The target is the MTTase N-terminal domain of tRNA-2-methylthio-N(6)-dimethylallyladenosine synthase from Endomicrobium trichonymphae.

Its sequence: MNYLIETIGCQMNVCDSDMLVSIFSAYGASKANNLSEADVVILNTCSVRSQAEQKAFSYLGRVKEFKQKNPCIKIVVIGCMAERLGPNIKKRFSSVDLIIGAKDIGNAALKIMNLFRT

Our starting minibinder: DLEEFLKKIGKKMQQLRKKFLKKLRKHGIKGAEGDNEEERKFIRKLAKKMKREFKRFLKKELEKFKKKLKQ

A model of the two together, with the target as the first chain:
């Protein structure tokens, strides 16, 4: 599994991403350098500030367009924005495969692994 | 079992996150973003400590998991 993780938000989001990267490394996953190399794209977003929300939605738009041409890629949204706005995110971006709120972030690695089971 | 390993690691991650947020509240910080540079510096130091503790726990549990597979 090759993963790409994009972190938009505060120090807690950065810390969550760093912990997730550590788990993925222990699990044997490889970090992708771009969308074309990735099997899964993880957007870790949290902030009440409108600039961070705009960046997150812009990124989701770009990944949605990429997935239209590359439908096997998985899109995962995590963090407190996912916790707060999860249903709206899924409604607006139906191509998102998994939404994991901040209160469930400890299950993120397991849930992401399960996306690749047949 | 890999699933049990990941569940255990995930529980520790959530435990550390709760501890981190509790410490922020004890220092009068109302969120993970900080309202000024001094609060942001404190949050960064605490986050670094949490990441270090998590990585140490992960390394220890990974070694235990690998030893069980050899038995």
């Amino acid at each position: 599994m090759n993963y790409l993780i994009e972190t938009i938000g505060c120090q807690m989001n950065v810390c969550d991403s760093d912990m997730l990267v550590s788990i993925f490394s222990a699990y044997g996953a490889s970090k992708a350098n771009n969308l074309s190399e990735a099997d899964v794209v993880i957007l870790n977003t949290c902030s009440v500030r409108s600039q961070a929300e705009q960046k997150a939605f812009s990124y989701l738009g770009r990944v949605k367009e990429f997935k239209q041409k590359n439908p096997c890629i998985k899109i995962v949204v995590i963090g407190c924005m996912a916790e707060r706005l999860g249903p709206n995110i899924k409604k607006r971006f139906s191509s998102v495969d998994l939404i994991i709120g901040a209160k469930d972030i400890g299950n993120a690695a397991l849930k992401i692994m399960n996306l690749f089971r047949t | 079992d890999l699933e049990e390993f990941l569940k255990k690691i995930g529980k520790k991650m959530q435990q550390l996150r709760k501890k981190f947020l509790k410490k922020l509240r004890k220092h009068g910080i109302k969120g993970a973003e900080g309202d000024n540079e001094e609060e942001r510096k404190f949050i960064r130091k605490l986050a670094k400590k949490m990441k270090r503790e998590f990585k140490r726990f992960l390394k220890k549990e990974l070694e235990k998991f690998k030893k069980k597979l050899k038995q």

Every structure and binding effect here is computed rather than measured.

Trial 1 changes the binder's Arg17 to Ser, Glu33 to Leu, Arg44 to Asn and Phe54 to Ile, and is predicted to weaken binding. Salt bridges to target Asp16 and Arg49 disappear, though serine still hydrogen-bonds to the aspartate. The smaller Ile54 no longer reaches target Ile23, and Asn44 only grazes target Gln11. The starting design remains the parent until something scores above it.

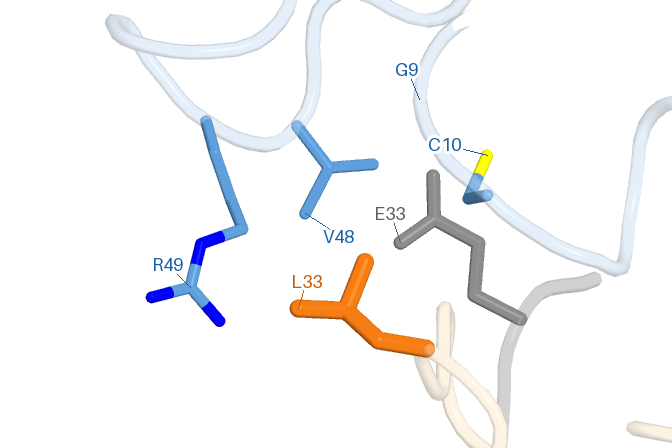
Glu33 to Leu near target Val48 and Arg49, with the old binder overlaid on the new pose: old side chain gray, new orange, target residues blue. Only one of the repeated predictions is pictured each time, with dashes for its possible hydrogen bonds; the text counts only contacts that most of the models share.

In trial 2, Leu6 to Ile and Ala32 to Gly score below the parent. Isoleucine adds contacts with target Tyr27 and Ala109, but glycine gives up target Met12 and may loosen the binder's loop.

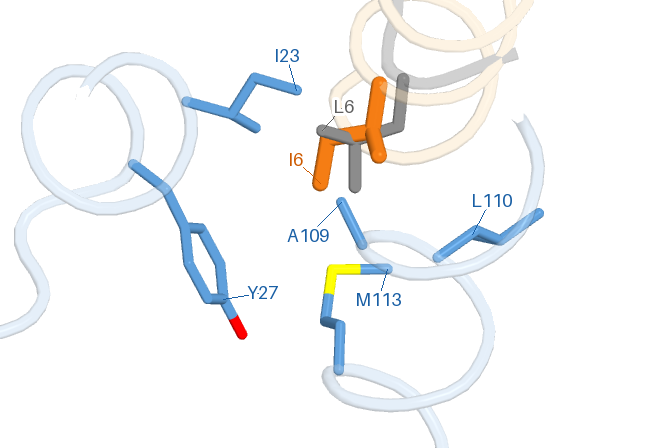
Leu6 to Ile among target Tyr27, Ala109, Leu110 and Met113.

Trial 3 combines Arg17 to Tyr, Ala32 to Trp, Met50 to Phe and Phe54 to Leu, and predicted binding is greatly reduced. The complex cannot be modelled reliably, so we can only suspect crowding or the loss of arginine's charge beside target Asp16.

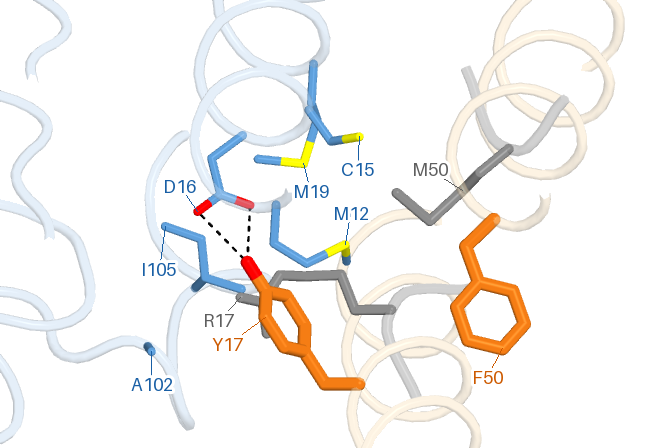
Arg17 to Tyr and Met50 to Phe, with target Met12, Cys15 and Asp16.

Trial 4 brings Glu3 to Asp, Leu6 to Ser, Gln14 to Met and Ala47 to Val. Predicted binding is essentially unchanged. Ser6 trades contact with target Met113 for a hydrogen bond to target Tyr27, while Met14 replaces hydrogen bonds to the target backbone with packing. These exchanges may balance out, and we keep the parent.

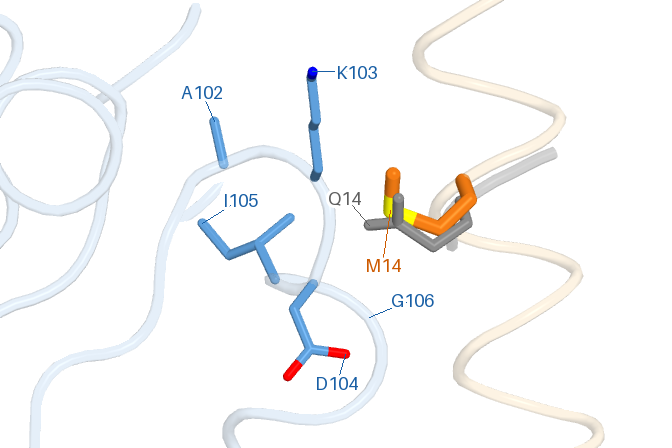
Gln14 to Met beside target Lys103, Ile105 and Gly106.

Trial 5, Lys51 to Met with Lys55 to Tyr, is expected to enhance affinity. On the binder's second helix, Met51 gives up a salt bridge to target Asp18 but reaches target Met19. Tyr55 rests against target Ser22, which lysine only brushed. Broader packing may explain the gain, and this becomes the parent.

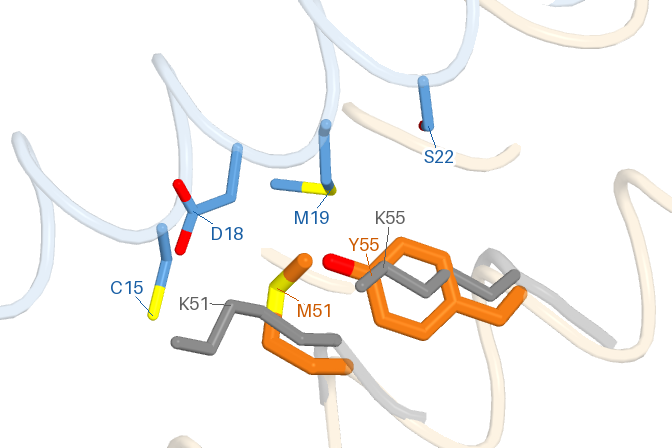
Lys51 to Met and Lys55 to Tyr, with target Asp18, Met19 and Ser22.

In trial 6, Leu2 to Phe, Gln14 to Ser, Phe20 to Ile and Glu33 to Asp are predicted to impair binding. Phe2 loses target Met113, and the short Ser14 misses the backbone of target Lys103. The other mutations keep their partners, making them less obvious suspects.

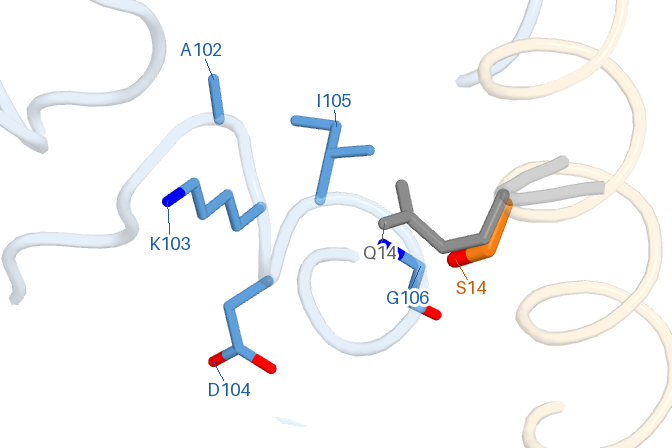
Gln14 to Ser near target Lys103 and Gly106.

Trial 7 makes Ala32 to Ile, Glu39 to Gln, Ala47 to Leu and Leu62 to Arg, and predicted binding is improved. Ile32 spans target Cys10 and Met12, while Leu47 extends beyond target Gln11 to Met12 and Cys15. Larger aliphatic groups plausibly cover this sulfur-rich patch better. Arg62 adds a hydrogen bond to the backbone of target Ala26, and position 39 makes no lasting contact. All four mutations pass into the new parent.

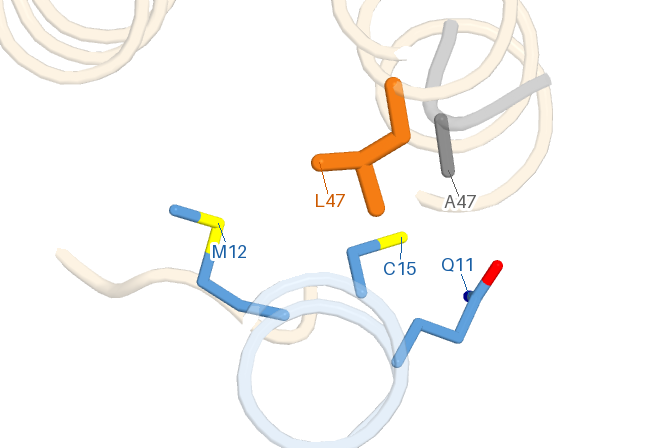
Ala47 to Leu beside target Gln11, Met12 and Cys15.

Trial 8, Phe5 to Trp with Phe54 to Gln, scores far below that parent. Tryptophan gains target Tyr27, but glutamine abandons the ring's packing against target Met19 and Ile23. A polar amide seems a poor match for that greasy surface.

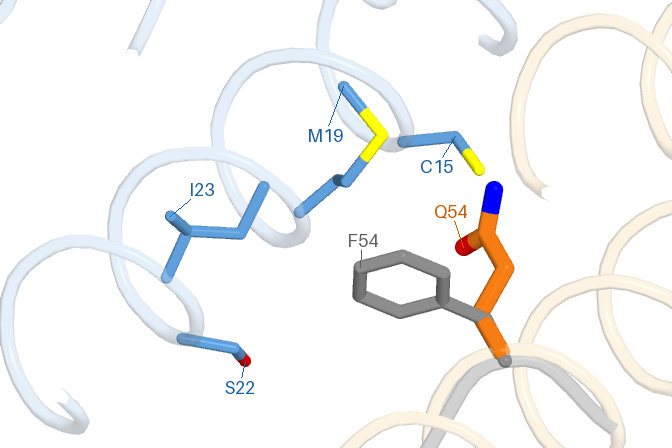
Phe54 to Gln, with target Cys15, Met19 and Ile23.

For trial 9, Glu3 to Leu and Met50 to Gly are expected to reduce affinity. Leu3 still touches target Leu110 but cannot keep the salt bridge to target Arg117. Met50 hardly met the target, so any cost of glycine may come from destabilizing the second helix.

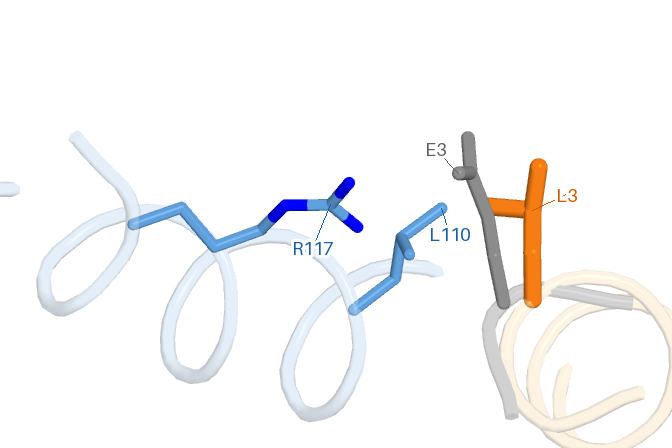
Glu3 to Leu near target Leu110 and Arg117.

Trial 10 pairs Phe54 to Gln with Arg62 to Gln, and predicted binding is reduced. Gln54 keeps target Met19 but loses target Ile23, and Gln62 drops the hydrogen bond to target Ala26. Lost hydrophobic coverage is again a plausible cause.

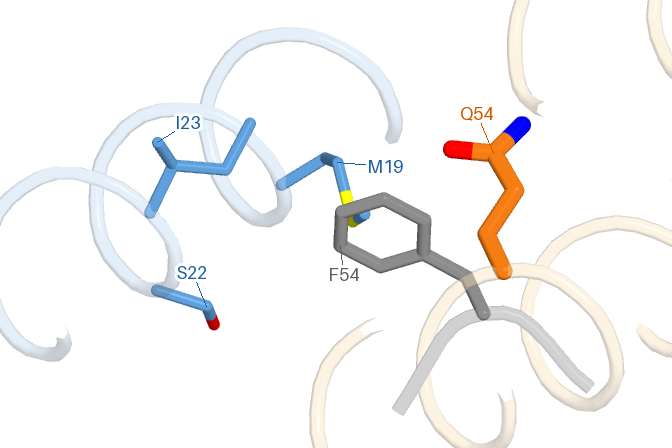
Phe54 to Gln, with target Met19, Ser22 and Ile23.

In trial 11, Ile9 to Phe and Met13 to Phe are predicted to weaken binding sharply. Phe9 retains target Ile23, and Phe13 retains target Asp16, Met19 and Ile105 while losing Gly106. Binder Arg62 also loses its hydrogen bond. These modest changes hardly explain the drop; perhaps the rings are too bulky for this face of the first helix.

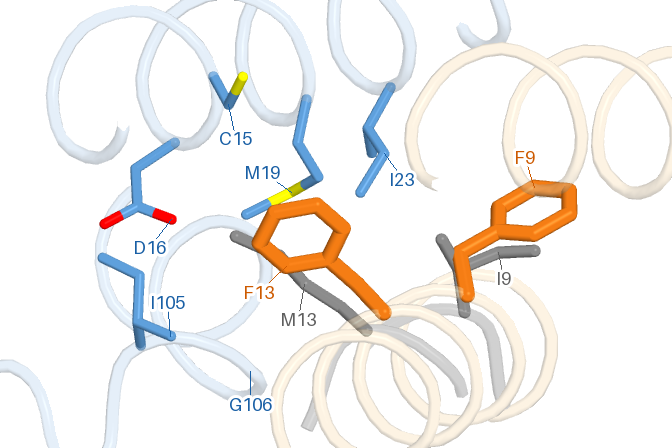
Met13 to Phe and Ile9 to Phe, with target Met19, Ile23 and Ile105.

Trial 12 introduces Leu6 to Arg, Leu47 to Met, Leu58 to Phe and Arg62 to Tyr, and scores far below the parent. No trustworthy arrangement emerges. Leu6 normally nestles among target Tyr27, Ala109, Leu110 and Met113, where a charge would probably be costly.

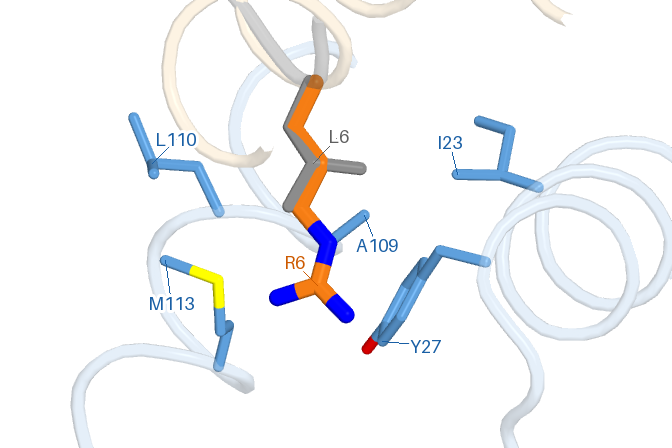
Leu6 to Arg, overlaid on the parent's pose, with target Tyr27, Leu110 and Met113.

With trial 13, Gln15 to Lys and Met51 to Lys, predicted binding is about the same. Position 15 has no stable target partner, and Lys51 exchanges target Met19 for its old salt bridge to target Asp18. Either residue seems to serve, hinting that Tyr55 mattered more in trial 5. The parent stays.

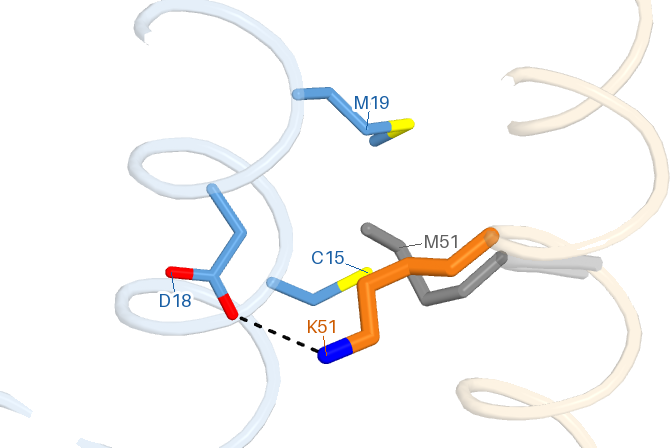
Met51 to Lys beside target Cys15, Asp18 and Met19.

Trial 14 tries Gln14 to Met, Gly31 to Ser, Leu47 to Ala and Arg62 to Gln, and scores roughly level with the parent, which we retain. Met14 again swaps hydrogen bonds for packing, Ser31 stays off the interface, and this time Gln62 keeps the bond to target Ala26. Ala47 loses target Met12 and Cys15, but binder Ile43 and Met50 pick up target Gln11 and Cys15, possibly compensating.

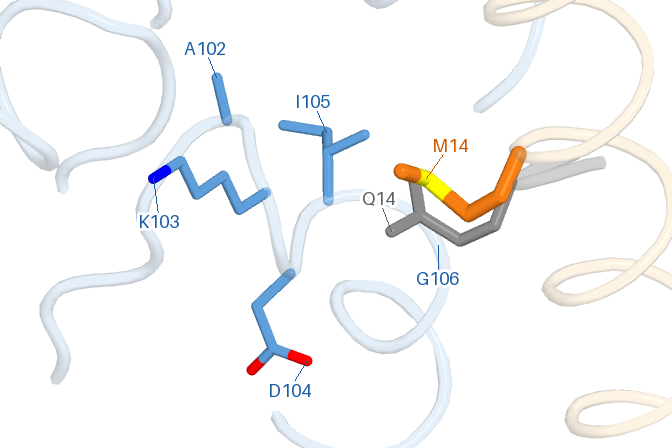
Gln14 to Met near target Ile105 and Gly106.

In trial 15, Leu6 to Tyr, Ile9 to Glu, Leu47 to Ala and Phe54 to Arg are expected to reduce affinity severely. The binder's placement is uncertain, but charges now replace side chains that covered target Met19 and Ile23, a likely mismatch.

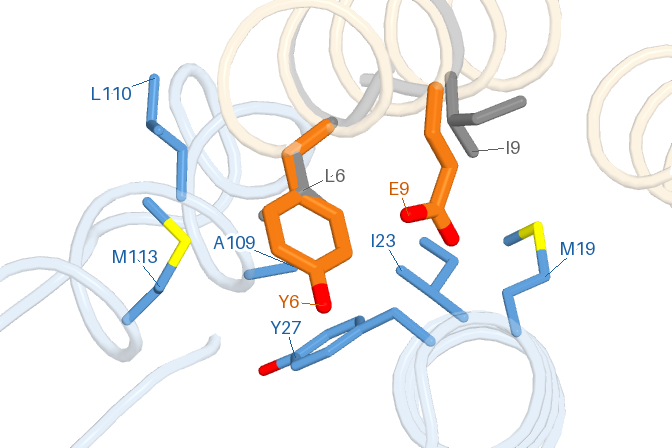
Leu6 to Tyr and Ile9 to Glu, overlaid on the parent's pose, with target Ile23, Tyr27 and Leu110.

Trial 16, Leu6 to Phe with Leu47 to Ser, is predicted to impair binding. Phe6 adds target Ile23, yet binder Leu2 loses target Met113 and binder Glu3 loses its salt bridge. Ser47 lets go of target Met12 and Cys15. Alanine did likewise in trial 14 without a net penalty, so serine's polarity or the ring's bulk may be responsible.

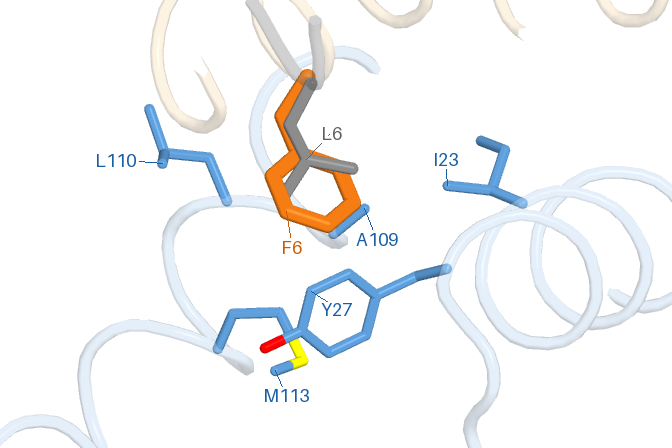
Leu6 to Phe among target Ile23, Tyr27, Leu110 and Met113.

Trial 17 changes Gly10 to Asn and Arg17 to Leu, and predicted binding is greatly reduced. There is no dependable structure to inspect. Leucine cannot reproduce arginine's salt bridge to target Asp16 or its hydrogen bond to the backbone of target Ala102, and asparagine might crowd target Gly106.

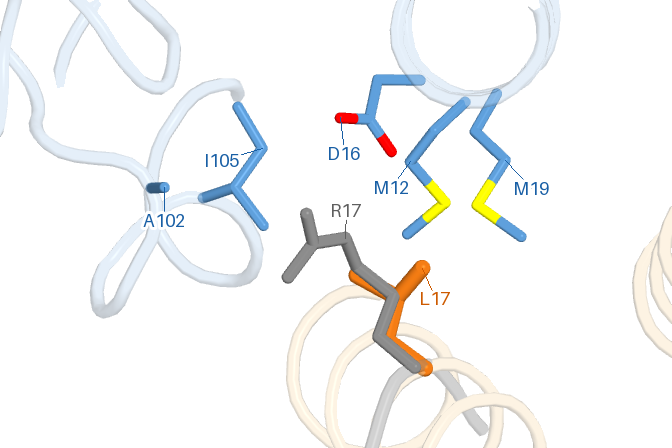
Arg17 to Leu, with target Met12, Asp16 and Ala102.

The best design overall comes from trial 7 and scores above the start. It carries Ala32 to Ile, Glu39 to Gln, Ala47 to Leu, Lys51 to Met, Lys55 to Tyr and Leu62 to Arg, and its interface is confidently predicted.

Its sequence: DLEEFLKKIGKKMQQLRKKFLKKLRKHGIKGIEGDNEEQRKFIRKLLKKMMREFYRFLKKEREKFKKKLKQ

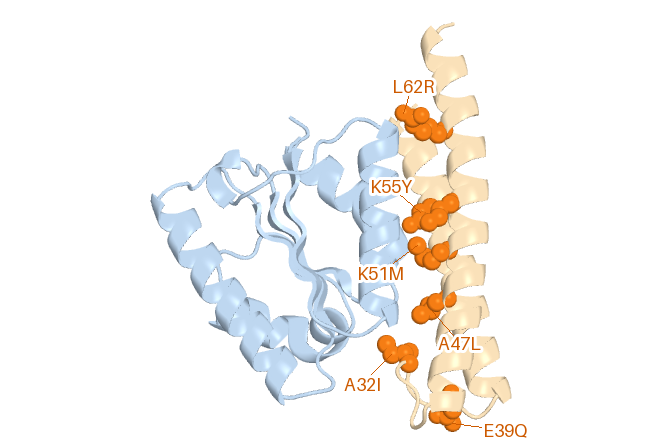
The whole final complex, target pale blue and binder pale orange, with side chains that differ from the start as orange spheres.

So what does this target want? Mutations always came in groups, so individual preferences are inferences. The predictions favor a hydrophobic binder face: Leu6 against target Leu110 and Met113, and Ile9, Met13 and Phe54 over target Met19 and Ile23. Around it, they favor complementary charges, with binder Arg17, Glu33 and Glu3 meeting target Asp16, Arg49 and Arg117, respectively.

They also favor aliphatic side chains at binder positions 32 and 47 around target Met12, tyrosine at 55 against target Ser22, and a hydrogen-bond donor at 62 for target Ala26. Binder positions 14 and 51 appear to accept either polar bonding or methionine packing. The changes to avoid, by these predictions, are charges or aromatic rings at binder positions 6 and 9, a ring at 13, glycine at 32 or 50, and above all replacing Arg17 or Phe54, since every variant lacking either scores below its parent.